Target, the cytochrome c oxidase copper chaperone from Agaricomycetes: MFASISSWWGGSTPAAPEKPYDPTDPKQNPLNPKGLKPCCACPETKSARDDCFLKANPGEADEKCKELVQKHIACMRGYGFKI

Starting design, a 94-residue minibinder: SLKERLRLIEEKRKEAIKIVEEIIKKLKEKGEEDFAKSFETMKKLEKKGVIKERLLAEVEVIVENLPEEKFPEIKKLLKEFIRVNKEILELEKQ

In silico complex, binder last:
Amino acid sequence: MFASISSWWGGSTPAAPEKPYDPTDPKQNPLNPKGLKPCCACPETKSARDDCFLKANPGEADEKCKELVQKHIACMRGYGFKI
Amino acid sequence: SLKERLRLIEEKRKEAIKIVEEIIKKLKEKGEEDFAKSFETMKKLEKKGVIKERLLAEVEVIVENLPEEKFPEIKKLLKEFIRVNKEILELEKQ
């Protein structure tokens, strides 16, 4: 929202809505205009991550697959998911 | 003892697998095939013993974004799945 001068006013009082943030609602999350679900957003990076974990030995999986985890997180964050 | 801790981990892993199987069954009954496929993969990951903090954080995002009025049983089952896996992680740290 920093396309206007009102941004430095912090023009929201922190009157948090009673409902939780919904990243699948384009009105609340303009980064996700199609309303993609978190299970199903970023299928390429998800598959690459999941395949890496399925191939790795359990004690090595987190270290071996960490770059693919970060790539999937970055893709999800690009859609405005808080992960 | 180490032997008892490993046995408890295995018991809890079996519990987590049963929870995922119930989630898959209920999603298929609702016609949610893509959602169910995501959990087929999760079941394989659980059997492999690779569900750690990073993958659980994603499941928590799924739960937070799941509408209660549409998926109340799935949301409850996912919260249980998260709880059981956190218990496994705690046992693994000992």
């Amino acid at each position: 929202m920093f396309a206007s001068i009102s941004s430095w006013w912090g023009g929201s009082t922190p009157a948090a809505p009673e409902k939780p943030y919904d990243p699948t609602d384009p009105k609340q999350n303009p980064l996700n205009p199609k309303g993609l679900k978190p299970c199903c957003a970023c299928p390429e990076t998800k598959s690459a991550r999941d395949d890496c974990f399925l191939k790795a030995n359990p004690g090595e999986a987190d270290e071996k697959c960490k770059e693919l985890v970060q790539k999937h997180i970055a893709c999800m964050r690009g859609y405005g998911f808080k992960i | 003892s180490l032997k008892e801790r490993l046995r408890l981990i295995e018991e809890k892993r079996k519990e987590a697998i049963k929870i995922v199987e119930e989630i898959i069954k209920k999603l298929k009954e609702k016609g949610e095939e893509d959602f169910a496929k995501s959990f087929e993969t999760m079941k394989k990951l659980e059997k492999k013993g690779v569900i750690k903090e990073r993958l659980l954080a994603e499941v928590e995002v799924i739960v937070e974004n799941l509408p209660e009025e549409k998926f109340p049983e799935i949301k409850k089952l996912l919260k249980e799945f998260i709880r059981v896996n956190k218990e496994i992680l705690e046992l693994e740290k000992q």

The site on the target combines a helical surface, where Lys46, Arg49 and Asp50 adjoin the hydrophobic Phe53, Leu54 and Val69, with loops that present Pro23, Pro38, Cys39 and Ile83. The binder meets it with helices 2 and 3 and the loop between them. All structures and outcomes here are computed predictions, not measurements. Every change is to the binder, and each variant is compared with the template, meaning the best design up to that point.

## Variant 1: Leu45→Met

Leu45, in helix 2, rests against target Leu54. With methionine, predicted affinity is essentially unchanged, and the template stays. Met45 keeps that contact and reaches target Asp50, while binder Glu58 leaves target Ile83. Either hydrophobic side chain appears adequate.

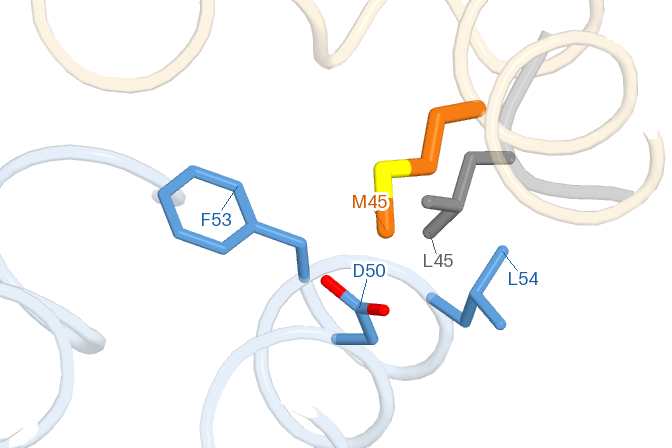
Leu45→Met, with the old side chain in gray, the new one in orange and target Asp50, Phe53 and Leu54 in blue. Each close-up shows one of several predicted models, with close polar atoms joined by dashes; some don't hold up in repeat predictions, and the text doesn't count them.

## Variant 2: Ser38→Asp + Val50→Trp

Ser38, in helix 2, hydrogen-bonds to target Lys46, and loop residue Val50 lies against target Phe53 and Pro58. Predicted affinity is much lower, and the pair is discarded. The binder cannot be placed reliably, so no contacts are available to explain the loss, although tryptophan may be too bulky here.

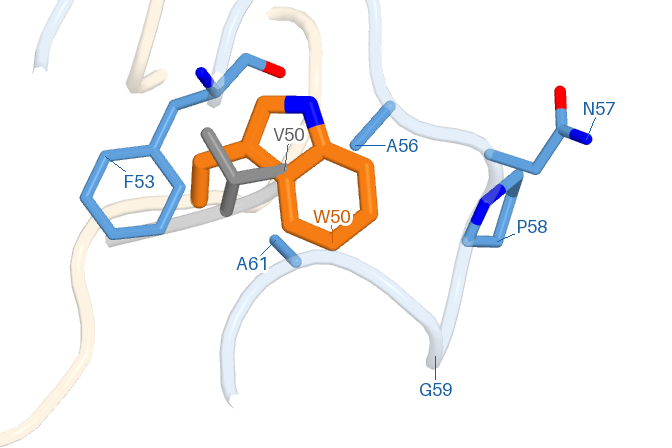
Val50→Trp, shown with target Phe53, Ala56, Pro58 and Ala61.

## Variant 3: Ile62→Leu

Ile62, in helix 3, contacts target Pro38. Leucine gives higher predicted affinity and enters the template. It retains the proline contact, while binder Glu53 and Arg54 gain backbone-mediated hydrogen bonds with target Asp62 and binder Glu58 loses target Ile83. Moving the side-chain branch away from the backbone generally suits a helix and may let this one settle differently.

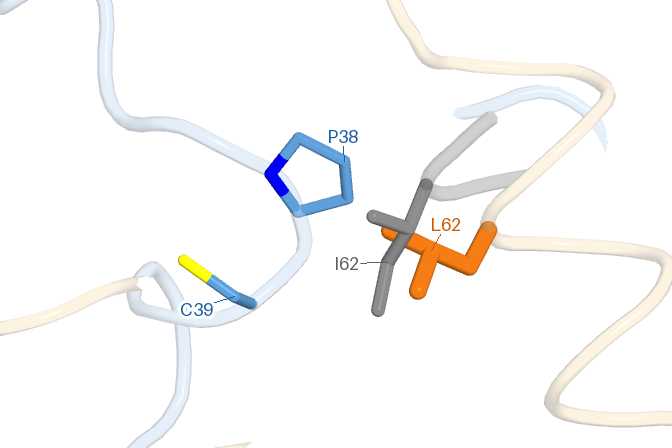
Ile62→Leu beside target Pro38 and Cys39.

## Variant 4: Leu55→Met

Leu55, in helix 3, sits against target Arg49 and Phe53. Predicted affinity is far lower with methionine, so leucine stays. Met55 holds only Arg49, and the hydrogen bonds to target Asp62 disappear, although binder Glu58 regains target Ile83. In this template, the more flexible chain may support the start of helix 3 less well.

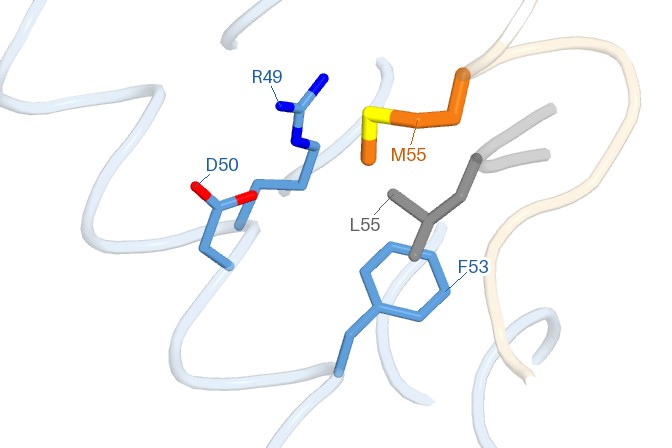
Leu55→Met with target Arg49, Asp50 and Phe53.

## Variant 5: Lys48→Ser

Lys48, in helix 2, lies along target Leu54 and hydrogen-bonds to its backbone. The variant is rejected, with much lower predicted affinity. Ser48 only grazes target Leu54 and Pro58, and binder Glu53 loses its bond to target Asp62. Serine is probably too short to replace the packing that lysine's hydrocarbon stem provides.

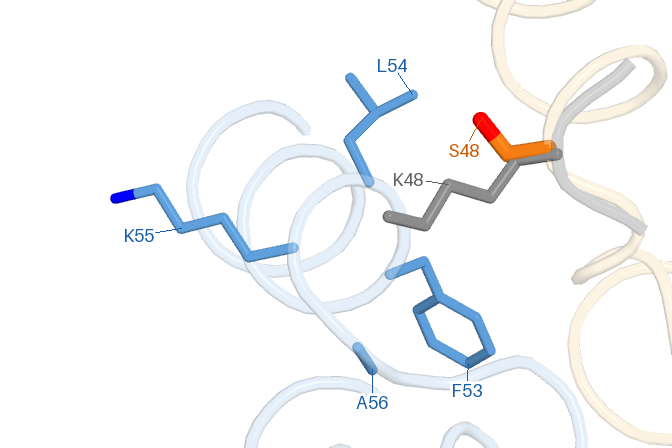
Lys48→Ser beside target Phe53, Leu54, Lys55 and Ala56.

## Variant 6: Lys48→Ile + Glu64→Ser

Lys48 engages target Leu54, while Glu64, in helix 3, forms a salt bridge with target Lys82. Replacing both leaves predicted affinity far lower, and neither change is kept. The binding arrangement is too uncertain to interpret, so the cost cannot be assigned to either position.

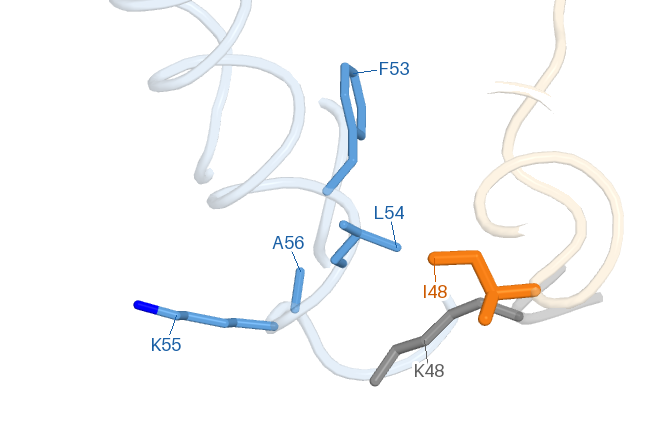
Lys48→Ile with the target segment from Phe53 to Ala56.

## Variant 7: Ser38→Asp + Asn65→Ala

In this template Ser38 only brushes target Cys39 and Lys46. Asn65, in helix 3, contacts target Pro23, Pro38, Phe81 and Lys82, and hydrogen-bonds to the Lys82 backbone. Predicted affinity is lower, and the template stands. Asp38 gains a salt bridge to target Lys46 but approaches target Asp50, where repulsion may offset the gain. Ala65 keeps only the prolines, and the bonds to target Asp62 are lost.

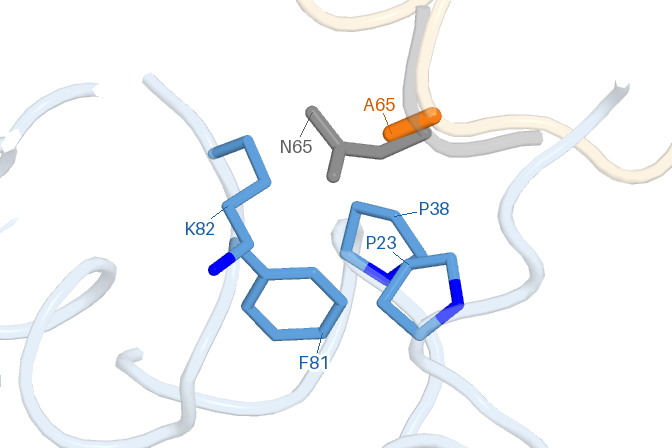
Asn65→Ala among target Pro23, Pro38, Phe81 and Lys82.

## Variant 8: Glu32→Gln + Glu69→Gln

Both positions are in loops: Glu32 forms a salt bridge with target Lys37, and Glu69 has no persistent target partner. Predicted affinity is about the same, and the glutamates remain. Gln32 hydrogen-bonds to Lys37, while Gln69 stays unengaged. A neutral polar group seems able to stand in for the charge.

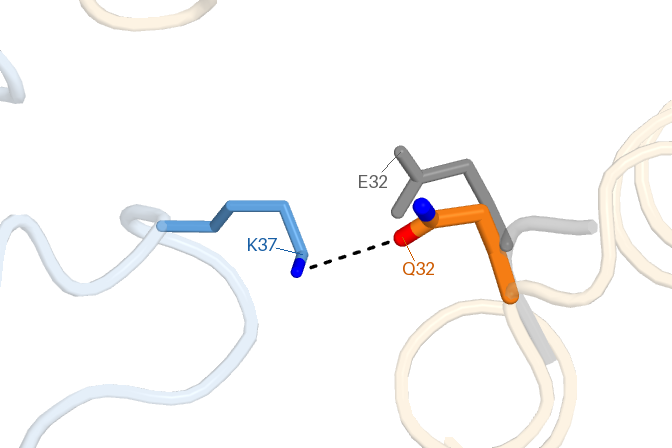
Glu32→Gln next to target Lys37.

## Variant 9: Val50→Ile + Asn65→Phe

Val50 touches target Phe53, Pro58 and Ala61, and Asn65 spans target Pro23, Pro38, Phe81 and Lys82. The pair gives much lower predicted affinity and is dropped. Of these partners, Ile50 keeps only Phe53 and Phe65 only Pro23. Both residues are larger yet touch less of the target, suggesting a poor steric fit at one or both positions.

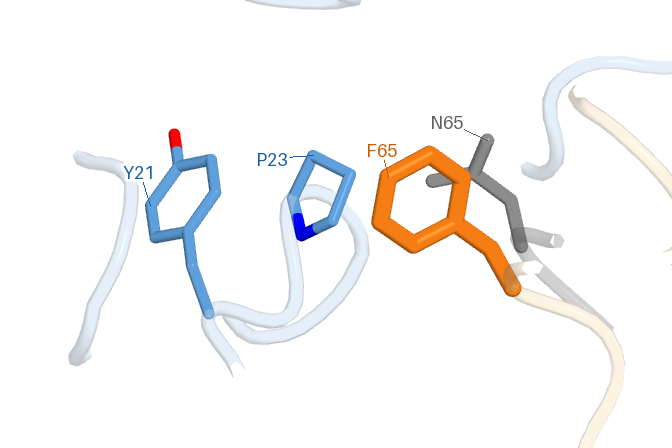
Asn65→Phe near target Tyr21 and Pro23, with the old binder superposed on the new pose.

## Variant 10: Arg54→Lys + Asn65→Phe

Arg54, in helix 3, hydrogen-bonds with target Asp62 and lies against target Lys66 and Val69; Asn65 bonds to the backbone of target Lys82. Predicted affinity is far lower, and the template is retained. The binder shifts, with Phe65 meeting target Trp9, Tyr21, Asp22 and Pro23, and Lys54 scarcely reaching target Val69 and Ile73. Accommodating the ring may displace helix 3, though its effect is not isolated.

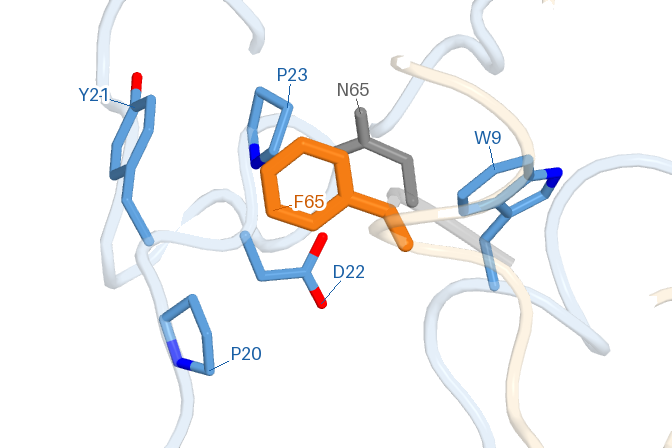
Asn65→Phe with target Trp9, Tyr21, Asp22 and Pro23, the old binder overlaid on the new pose.

## Variant 11: Ser38→Asp

Ser38, in light contact with target Cys39 and Lys46, is now changed alone. Predicted affinity is lower, so serine stays. Asp38 packs against both residues and forms a salt bridge with Lys46, while binder Arg54 loses target Val69. The new ion pair may not repay the cost of partly burying a carboxylate.

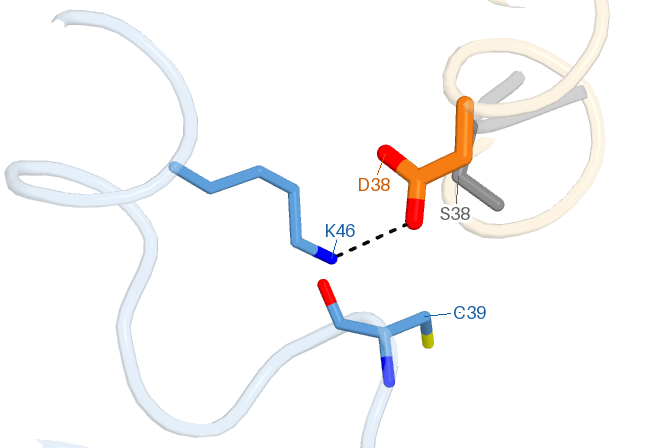
Ser38→Asp beside target Cys39 and Lys46.

## Variant 12: Glu32→Arg + Asp34→Asn

Glu32 pairs with target Lys37, and Asp34, in helix 2, lightly touches target Cys40. Much lower predicted affinity rules out the combination. Arg32 hardly meets Lys37, Asn34 has no steady partner, and the bonds to target Asp62 vanish. Making this acidic patch positive probably disfavors its approach to the lysine.

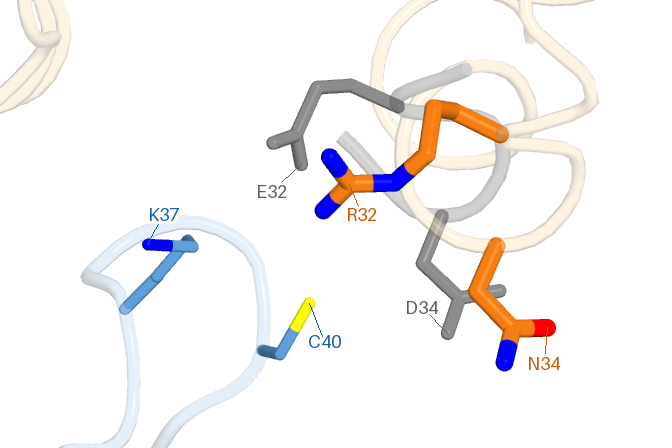
Glu32→Arg + Asp34→Asn with target Lys37 and Cys40.

## Variant 13: Lys44→Ala + Arg54→Lys

Lys44, in helix 2, skims target Leu54, while Arg54 contacts target Asp62, Lys66 and Val69. The variant has lower predicted affinity and is set aside. Ala44 remains marginal. Lys54 keeps its own backbone bond to Asp62 but loses Val69 and the bond to the Asp62 backbone. The contacts point to position 54, although neither change is tested alone.

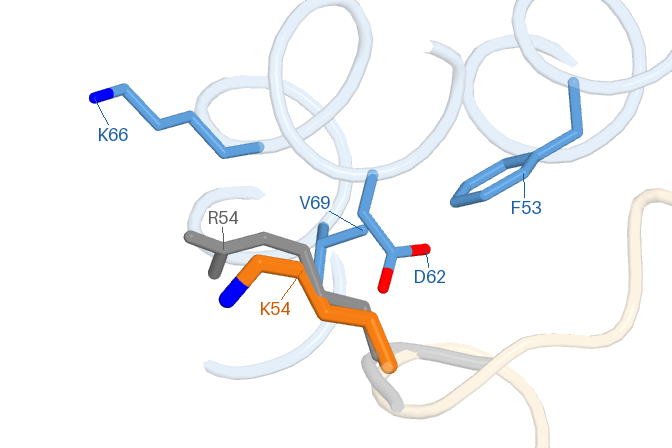
Arg54→Lys among target Phe53, Asp62, Lys66 and Val69.

## Variant 14: Arg54→His + Asn65→Ala

Arg54 reaches target Asp62, Lys66 and Val69; farther along helix 3, Asn65 meets target Pro23, Pro38, Phe81 and Lys82. Predicted affinity is higher, and both changes join the template. His54 nestles against target Arg49, Phe53 and Val69, and Ala65 retains the prolines. Binder Lys52 gains a salt bridge to target Asp62, while binder Glu32 loses its bridge to target Lys37. A compact ring may suit the surface around Phe53, but the gain belongs to the pair.

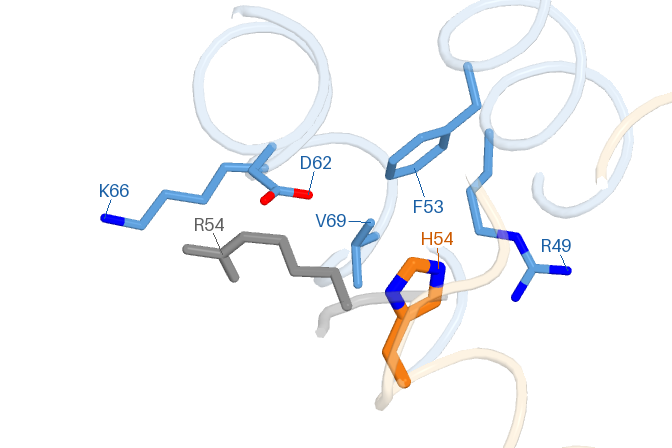
Arg54→His with target Arg49, Phe53, Asp62, Lys66 and Val69.

## Variant 15: Thr41→Val + Ala65→Ser

Thr41, in helix 2, rests on target Asp50, and Ala65 on target Pro23 and Pro38. Predicted affinity holds level, leaving the template as it is. Both replacements keep the same partners, suggesting that size matters more here than the presence of a hydroxyl group.

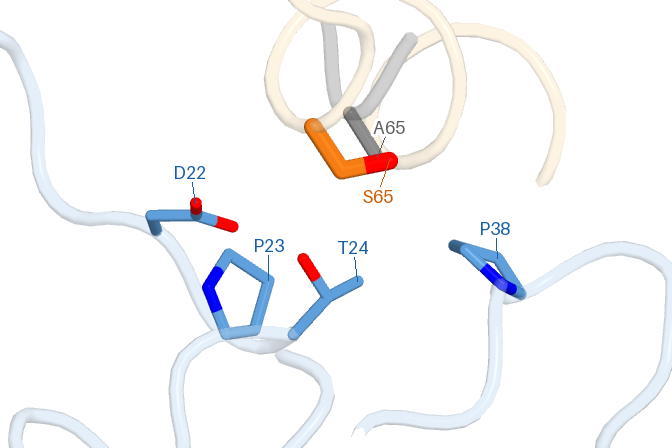
Ala65→Ser near target Asp22, Pro23, Thr24 and Pro38.

## Variant 16: Phe35→Tyr + Leu55→Met

Phe35, in helix 2, covers target Lys37 and Cys39, while Leu55 now makes only glancing contact with target Arg49. Predicted affinity is much higher, and this variant becomes the template. Tyr35 adds target Pro38, and Met55 settles against target Phe53. Binder Glu32 and Asp34 both gain salt bridges to Lys37, and Asp34 also meets target Cys40. Binder Leu62 loses Pro38, and binder Glu58 loses a bridge to target Lys46.

Tyrosine may seat helix 2 more closely against the target loop. Methionine alone was strongly unfavorable in variant 4, so either its new surroundings, including binder His54, suit it better, or tyrosine outweighs its cost.

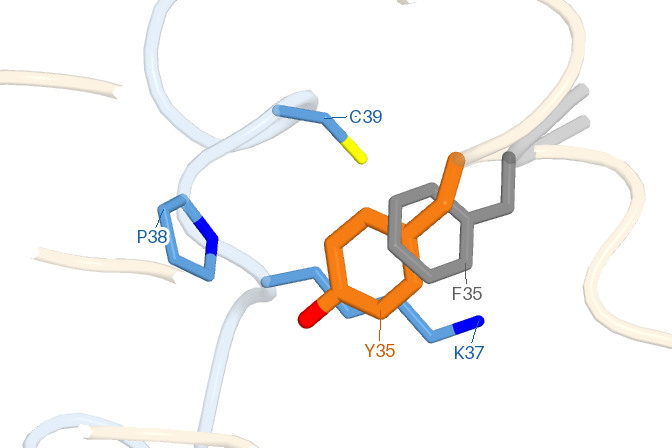
Phe35→Tyr beside target Lys37, Pro38 and Cys39.

## Variant 17: Glu32→Trp + His54→Phe

Glu32 forms an ion pair with target Lys37, and His54 contacts target Arg49, Phe53 and Val69. With these replacements predicted affinity is lower, and neither is adopted. Trp32 finds no stable partner. Phe54 preserves the histidine's contacts, but packing is lost between binder Lys52 and target Asp62, and between binder Ala57 and target Ile83. The missing salt bridge and the less polar ring could each contribute.

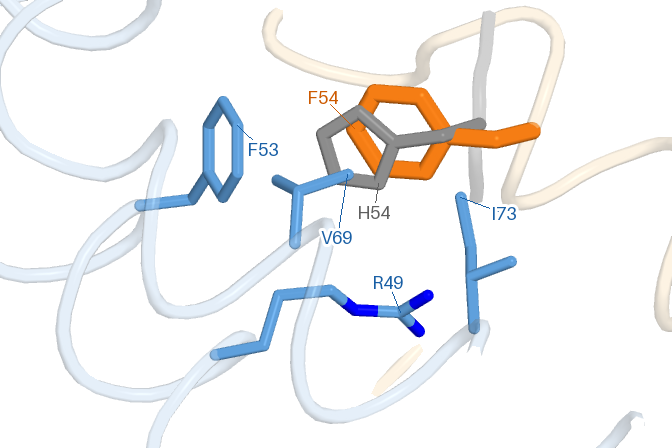
His54→Phe among target Arg49, Phe53, Val69 and Ile73.

## Variant 18: Lys48→Leu + Glu64→Arg

Lys48 hydrogen-bonds to the target backbone at Leu54 and Ala56 and lies against Leu54 and Pro58; Glu64 now just grazes target Tyr21. There is no appreciable difference in predicted affinity, and the template is kept. Leu48 still packs against Leu54, binder Leu45 gains target Phe53, and Arg64 remains peripheral. Hydrophobic packing may compensate for the lost hydrogen bonds.

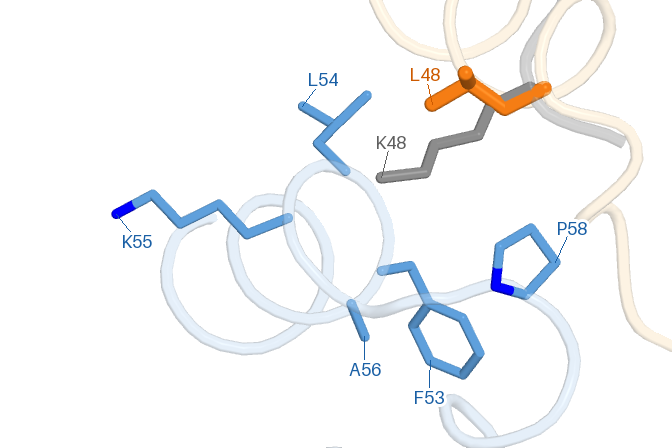
Lys48→Leu with target Phe53, Leu54, Ala56 and Pro58.

## Variant 19: Glu32→Asn + Lys52→Tyr

Glu32 pairs with target Lys37, while loop residue Lys52 leans on target Phe53 and pairs with target Asp62. Predicted affinity is lower, so the changes are not carried forward. Asn32 makes no lasting contact, Tyr52 keeps only Phe53, and binder Lys48 leaves target Pro58. Loss of the salt bridges is a plausible cause.

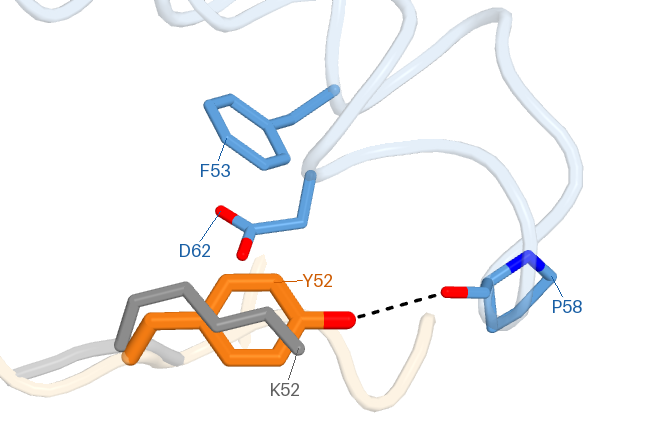
Lys52→Tyr beside target Phe53, Pro58 and Asp62.

## The resulting design

The best design is variant 16: SLKERLRLIEEKRKEAIKIVEEIIKKLKEKGEEDYAKSFETMKKLEKKGVIKEHMLAEVEVLVEALPEEKFPEIKKLLKEFIRVNKEILELEKQ

It carries Phe35→Tyr + Arg54→His + Leu55→Met + Ile62→Leu + Asn65→Ala. Its predicted affinity is much higher than that of the starting design, and its interface is modelled with confidence.

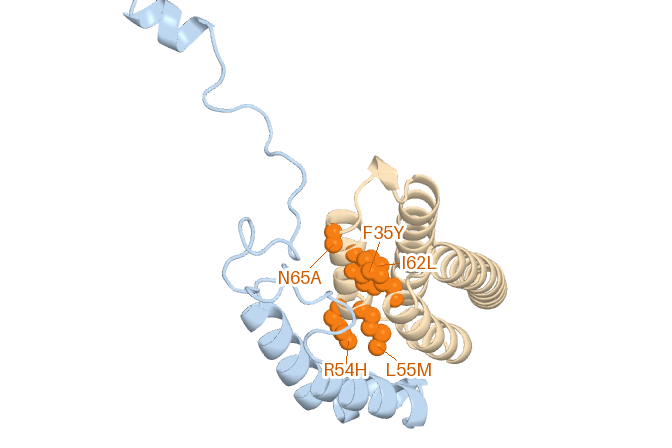
The whole final complex, with the target in pale blue, the binder in pale orange and the side chains that differ from the start as orange spheres.

The predictions favor a binder that packs against both the loop and the helical regions of the site. On the loop side, binder Tyr35 covers target Lys37 to Cys39, and binder Val61 meets target Pro38 and Phe81. Leucine is preferred to isoleucine at binder position 62, and a small residue, alanine or serine, suits position 65 beside target Pro23. On the helical side, binder Val50, His54 and Met55 surround target Phe53, although methionine is favored only in the design that also has Tyr35 and His54. Target Leu54 is best served by side chains with enough hydrocarbon reach: leucine or methionine at binder position 45, and lysine or leucine at 48.

Around this packing, the predictions favor complementary polar groups: binder Glu32 and Asp34 with target Lys37, binder Ser38 with target Lys46, binder Lys52 with target Asp62, and binder Glu58 with target Arg49. Glutamine is tolerated at binder position 32. Aspartate at 38 and serine at 48 are each disfavored alone. On the less direct evidence of paired changes, the predictions also argue against arginine, tryptophan or asparagine at 32, isoleucine at 48, larger residues at 50, tyrosine at 52, lysine or phenylalanine at 54, and phenylalanine at 65.